Target, a lipoyl-binding domain-containing protein from Pseudomonadota: MMSERITALTLPKWGLSMQDGCISTWHVEEGAEVSRGDEIVDIETEKINNTFEAPASGVLRRRLAKEGDEIKVGALFGIIAEADVGDDEIDRFIEAFDAP

Starting design, a 67-residue minibinder: PLSPAVQELLEALREFLRQQLPQQSEKAVRKTAYQMGEAELEDEEDREQYKAVVEREMEELRRELAQ

Structure prediction before any mutation:
Amino acid sequence: MMSERITALTLPKWGLSMQDGCISTWHVEEGAEVSRGDEIVDIETEKINNTFEAPASGVLRRRLAKEGDEIKVGALFGIIAEADVGDDEIDRFIEAFDAP
Amino acid sequence: PLSPAVQELLEALREFLRQQLPQQSEKAVRKTAYQMGEAELEDEEDREQYKAVVEREMEELRRELAQ
Repeated sequence: MMSERITALTLPKWGLSMQDGCISTWHVEEGAEVSRGDEIVDIETEKINNTFEAPASGVLRRRLAKEGDEIKVGALFGIIAEADVGDDEIDRFIEAFDAP
Repeated sequence: PLSPAVQELLEALREFLRQQLPQQSEKAVRKTAYQMGEAELEDEEDREQYKAVVEREMEELRRELAQ
């Protein structure tokens, strides 16, 4: 992967039967700085509701799912990257992540 | 020996830990791992056995990642 400066935020699986989760509340606005470990979004599932922490420091460059959206386990829902990473590079990363 | 219910949850726990322990705080990982047991297990003995399994599995994976 060419993306050591870009961190994908993907929906983790929290149990045996989880297939989906809902983005319930974002705590961080697009464009805000985050530190690794910051609480960034609340995720609700059928059985477990919990807060997702920033896996890396940087800027929350993309919020790809909105509050109320239901997404699949493993789906890309956001991007953390350094402020100087270009938007075109981020867009290509997103396209490659979803490519068959 | 693990109860059948705990054994069934074990694979999901391992997958979760492998994905999340490298990138989330241990506090957050442990909290979610315990919530998985509360959500999936009804028997109190199974829940207690499962908590011990969580701690064992986290320690084993931590050692693997340190190598």

The site on the target comprises a loop running from P12 to S17, a strand from N49 to E53 with its flanking loop residues, and R36. Binder helix 1 lies along the first loop, with L9 and A12 against target L16, and F16 against target W14. Helix 2 reaches target W14, G15, K47, I48 and N50. The binder loop between the helices hydrogen-bonds to target R36 and E53. All structures and effects on binding here come from computation, and none has been measured.

Each trial makes one or more replacements in the parent sequence, the best design up to that point.

Trial 1 is E8Q+Q19R, and the predicted verdict is reduced binding. In helix 1, E8 only grazes target L16, while Q19 rests on target P12. The variant has no reliable pose. Both replacements make the binder more positive, which may be unwelcome near target K13, but their effects cannot be separated.

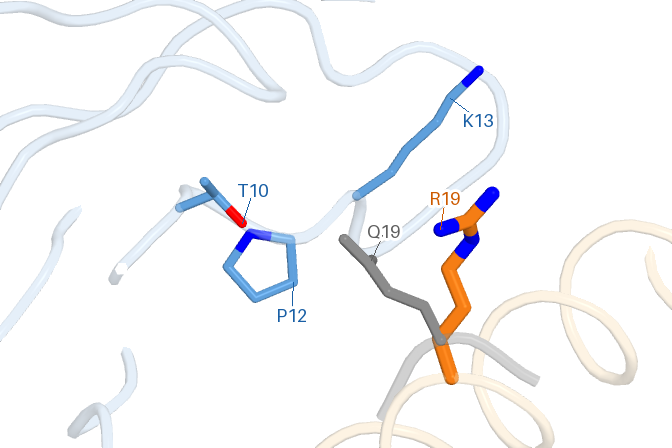
Q19R near target T10, P12 and K13, with the old side chain in gray, the new one in orange and target residues in blue. Throughout, dashed lines are the polar contacts of just the one model drawn; some don't hold up in repeat predictions, and the text doesn't count them.

In trial 2, adding Q24N should make binding weaker. Q24, in the binder loop, lies against target E53 and hydrogen-bonds to its backbone. Asparagine keeps the amide but is a carbon shorter, so it plausibly falls short of that backbone. No dependable pose emerges.

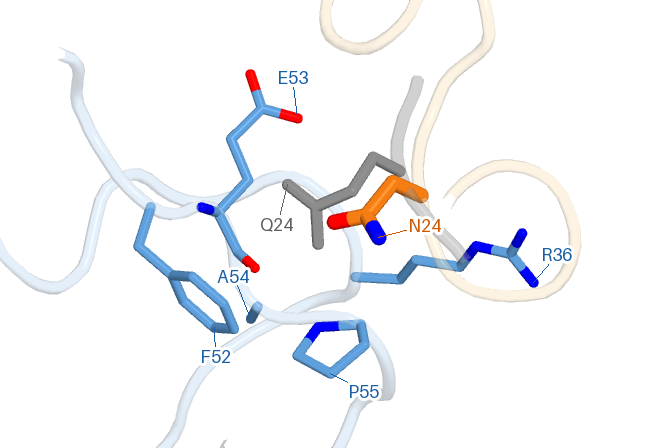
Q24N with target R36, F52, E53, A54 and P55.

After Q24M+K31R in trial 3, modelled binding is tentatively reduced. Methionine has roughly the length of glutamine but no amide to bond with the target E53 backbone. Arginine enlarges a helix 2 side chain that sits against target N50. The placement of the binder becomes uncertain, and either replacement could be responsible.

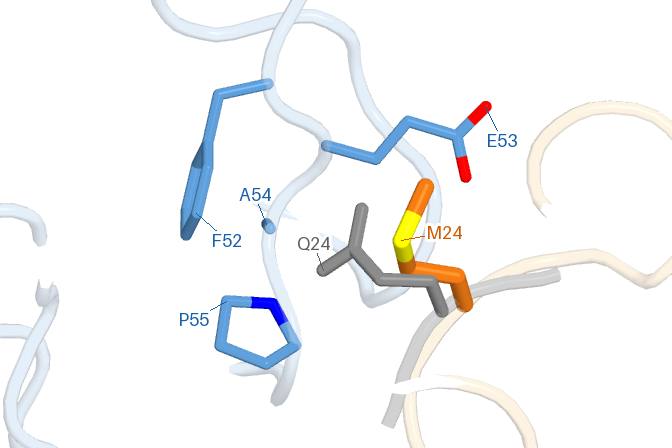
Q24M with target F52, E53, A54 and P55.

For trial 4, M36I, the predicted verdict is improved binding. This helix 2 position touches target W14, G15 and I48 both before and after. Branched, less flexible isoleucine may fit that nonpolar patch more snugly, and binder E40 gains a hydrogen bond to the target L16 backbone. M36I enters the parent sequence.

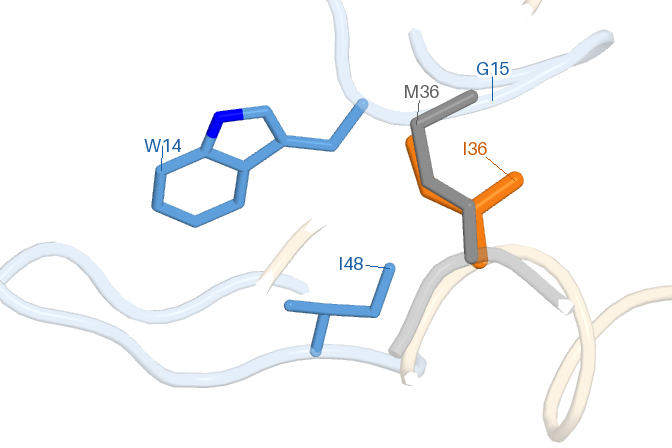
M36I with target W14, G15 and I48.

Trial 5 introduces P22Q, which should weaken binding. The backbone of binder P22 hydrogen-bonds to target R36, whereas Q22 hardly reaches that residue. The proline ring probably holds the loop in a shape that presents the backbone for this bond.

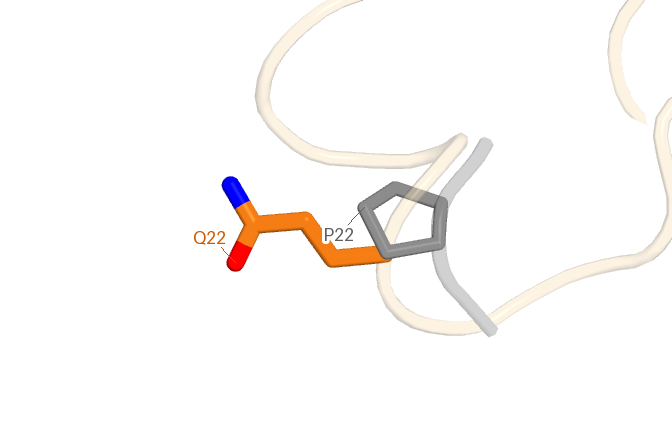
P22Q, with no target residue close enough to be drawn.

With Q19E+A28L in trial 6, predicted binding is greatly improved. In the current parent sequence, A28 in helix 2 only brushes target N50 and E53, while the larger leucine settles against T51 and E53. Position 19 stays at the fringe of target T10, P12 and K13, though its new negative charge could suit the lysine. Binder E40 also gains hydrogen bonds to the backbone and side chain of target S17. Filling the space over the strand is a likely contributor, but neither replacement is tested alone. Both carry forward.

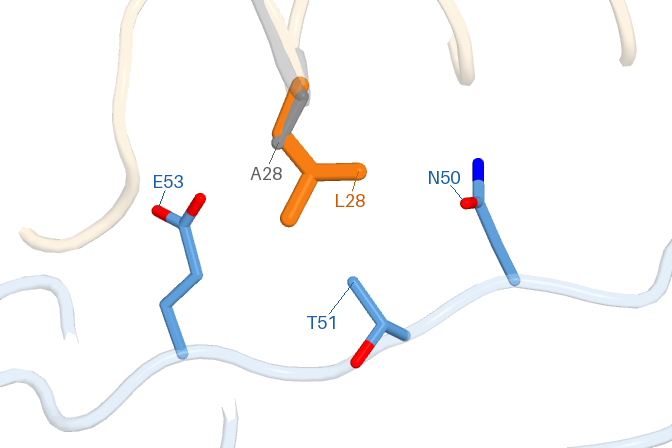
A28L with target N50, T51 and E53.

The computed verdict on trial 7, A12Q+S25P, is sharply reduced binding. A12 contacts target L16, and S25 in the binder loop hydrogen-bonds to target E53 through both backbone and side chain. Proline has neither a backbone NH nor a hydroxyl, which could explain why no convincing pose remains. The glutamine at 12 may also contribute.

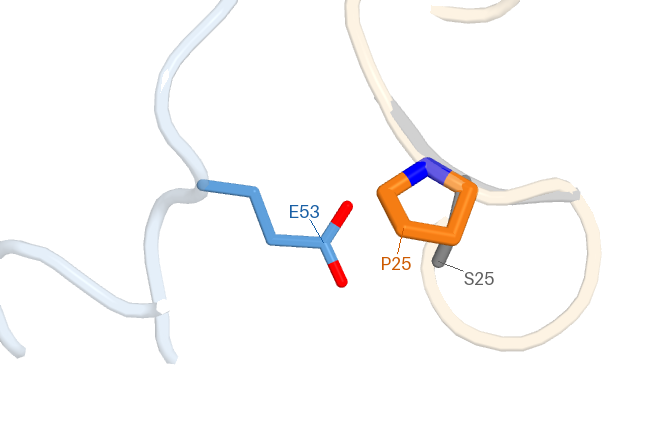
S25P beside target E53, with the variant laid onto the pose of the parent sequence.

In trial 8, T32Q should make binding much weaker. T32 in helix 2 rests against target W14 and hydrogen-bonds to N50, work well suited to a compact residue with a methyl and a hydroxyl. Glutamine is probably too long for this spot, and the variant cannot be placed reliably.

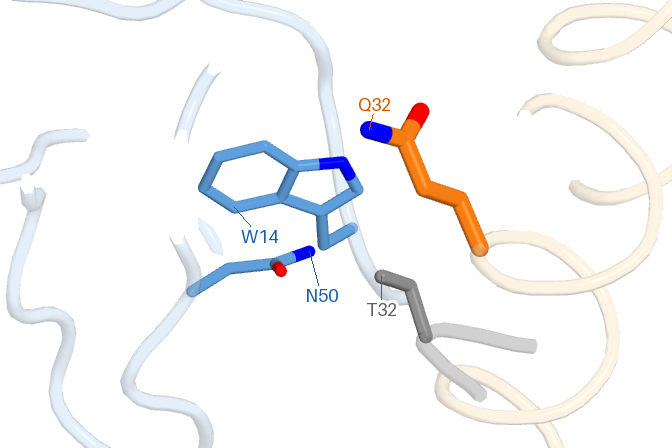
T32Q with target W14 and N50.

Modelled binding after F16L+L28K, trial 9, drops steeply. Binder F16 lies against target W14, but leucine makes only glancing contact with K13 and W14. K28 keeps the contacts with target T51 and E53 and adds hydrogen bonds to N50 and the T51 backbone, while binder E40 gains a salt bridge to target K47. However, binder A12, Q24 and K31 lose contact with target L16, F52 and N50, respectively. The new polar bonds apparently do not make up for the lost packing.

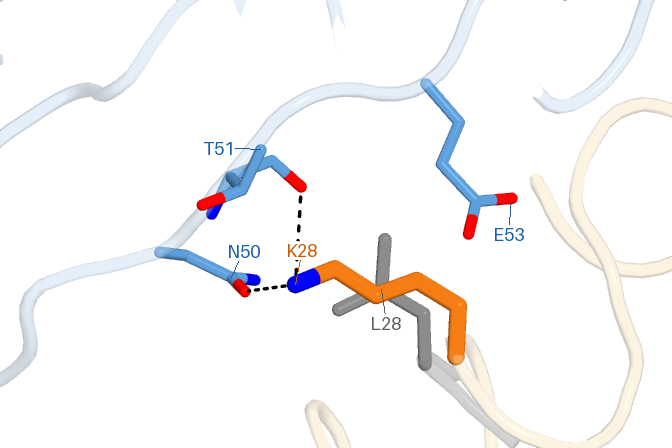
L28K with target N50, T51 and E53.

Trial 10 is L28A+K31F, with a predicted verdict of much reduced binding. Alanine still touches target E53 but gives up T51, and F31 meets target N50 much as the lysine does. Binder Q24 loses target F52, and binder E40 trades its bond to the S17 side chain for a salt bridge with K47. The result fits a need for bulk at 28, although an aromatic ring beside polar N50 may also carry a cost.

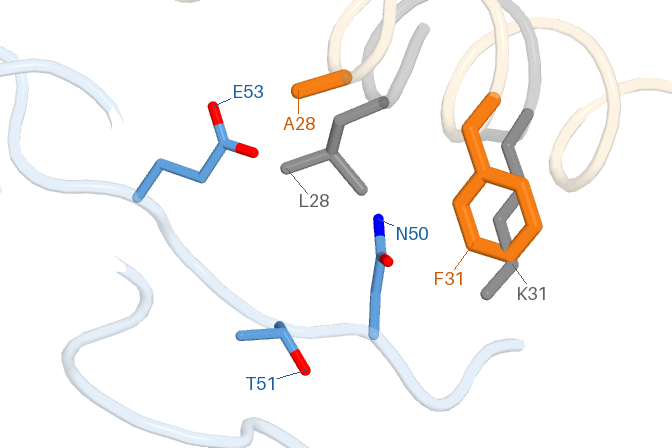
L28A+K31F with target N50, T51 and E53.

Adding A12W+A39Q in trial 11 should make binding tighter. Where A12 reaches only target L16, tryptophan spreads across K13, W14, G15 and L16 and hydrogen-bonds to the K13 backbone. Q39 in helix 2 keeps the alanine's contact with target K47 but not I48. Binder E8 now leans on target L16, while binder L28, K31 and Q35 lose touch with target T51, N50 and I48, respectively. Broader coverage of the loop is the likeliest source of the gain, though it is not isolated. Both replacements join the parent sequence.

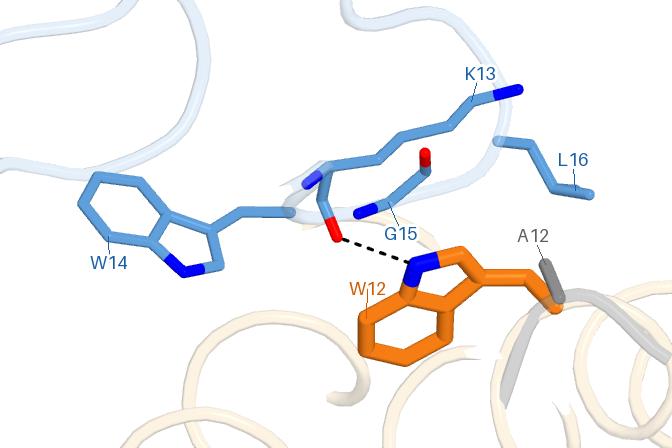
A12W with target K13, W14, G15 and L16.

After Q20M+I36V in trial 12, predicted binding is about unchanged. M20 in helix 1 touches target P12 as glutamine does, and valine keeps the contacts with target W14, G15 and I48. Binder L28, K31 and Q35 regain their lost contacts, with no clear net benefit. The pair seems tolerated, but the parent sequence stays as it is.

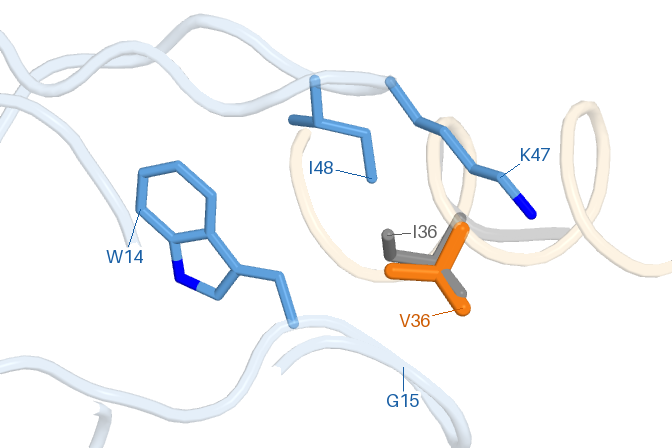
I36V with target W14, G15, K47 and I48.

The computed verdict on trial 13, Q24N+I36L, is greatly reduced binding. Q24 now lies against target F52 as well as E53, and shortening it is already unfavorable in trial 2. Leucine moves the branch point of the side chain facing target W14, G15 and I48. With no trustworthy pose and Q24N present, this says little about leucine itself.

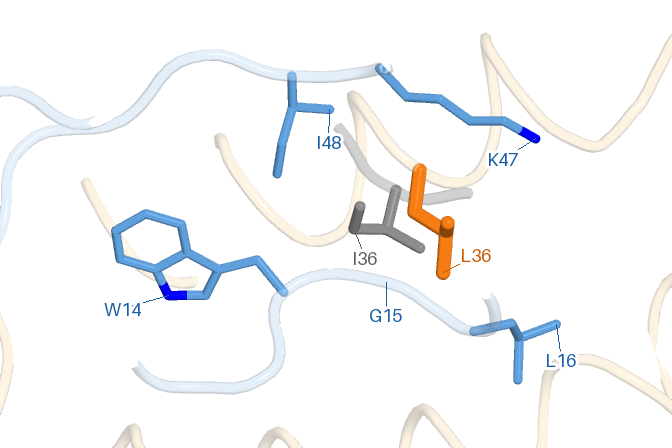
I36L with target W14, G15, L16, K47 and I48.

In trial 14, L28I should make binding far weaker. Both isomers touch target E53, and binder Q35 even gains contact with target I48, so the contacts do not explain the drop. Branching close to the backbone may suit the helix or the strand surface less well.

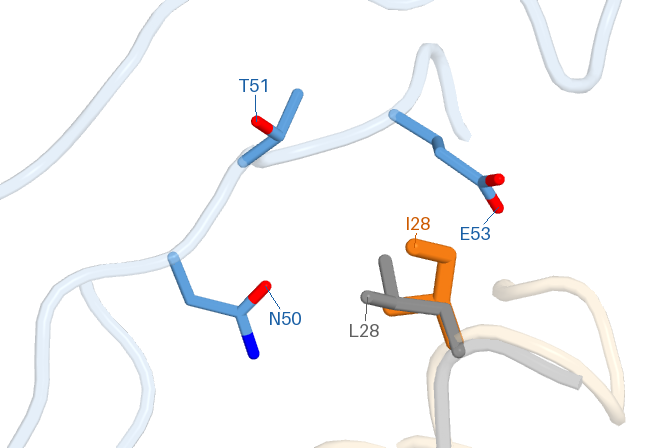
L28I with target N50, T51 and E53.

Following Q24L in trial 15, modelled binding is strongly reduced. Leucine might suit target F52, but it cannot hydrogen-bond to the E53 backbone, and the pose becomes unreliable. Nonpolar contact alone seems insufficient here.

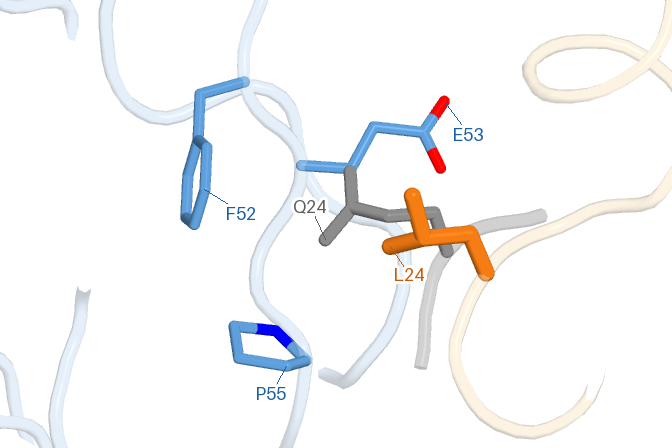
Q24L with target F52, E53 and P55.

For trial 16, Q24E+L28G, the predicted verdict is much reduced binding. Glutamate keeps the shape of glutamine but lacks its hydrogen-bond donor and puts a negative charge close to target E53. Glycine leaves position 28 scarcely in contact with E53 and may loosen helix 2. Both plausibly hurt, despite a new contact between binder Q35 and target I48.

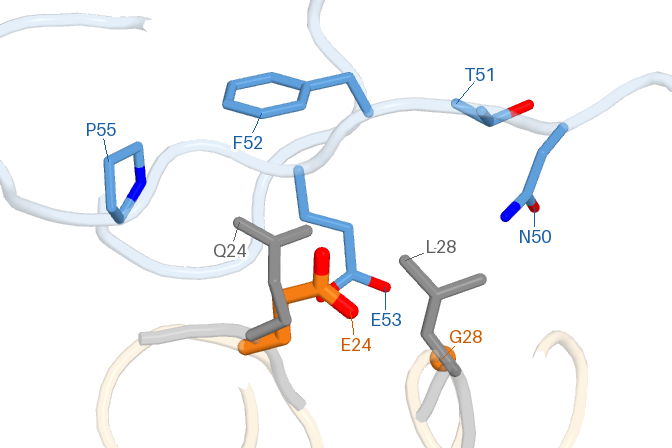
Q24E+L28G with target N50, T51, F52, E53 and P55.

Trial 17 adds E8D+Q24R, which should weaken binding greatly. Aspartate shortens the side chain resting on target L16. Arginine could in principle pair with target E53, but may be too long to reproduce the glutamine's backbone bond. No credible pose is found, and the cost cannot be divided between the replacements.

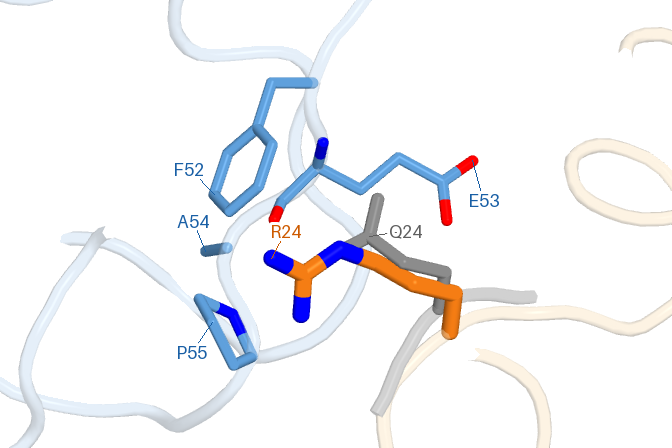
Q24R near target F52, E53, A54 and P55, with the variant laid onto the pose of the parent sequence.

The best design is that of trial 11, carrying A12W+Q19E+A28L+M36I+A39Q. It has a confidently modelled interface and is predicted to bind far better than the starting design.

Final sequence: PLSPAVQELLEWLREFLREQLPQQSEKLVRKTAYQIGEQELEDEEDREQYKAVVEREMEELRRELAQ

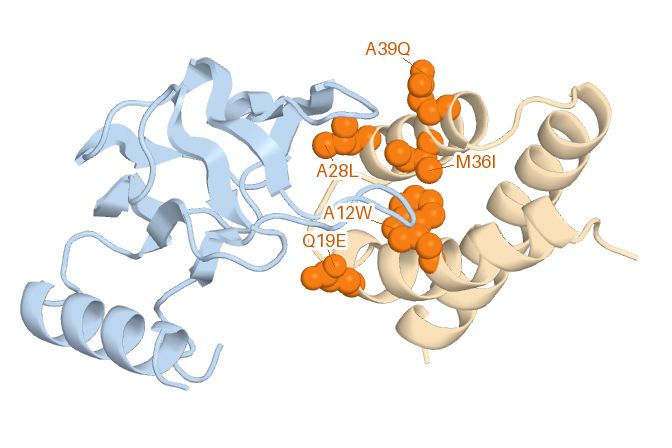
The whole final complex, with the target in pale blue, the binder in pale orange and side chains that differ from the start as orange spheres.

Against the target's K13 to L16 loop, the predictions favor broad, mostly nonpolar coverage: binder W12 across the loop, F16 on target W14, and a compact branched residue at 36 against W14, G15 and I48. Isoleucine is preferred to methionine there, and valine appears tolerated alongside Q20M. Binder position 32 favors small threonine, which serves both target W14 and N50.

Along the target strand and nearby R36, the predictions favor precise hydrogen bonding from the binder loop, with P22 facing R36, and Q24 and S25 facing E53. Leucine is the best residue tried at 28. Binder E19 and Q39 arrive with other replacements, so their own value is unknown. The changes to avoid are replacing Q24 or P22, lengthening T32 and swapping L28 for isoleucine. Paired trials also argue against proline at 25, a smaller residue at 16 or 28, and lysine at 28.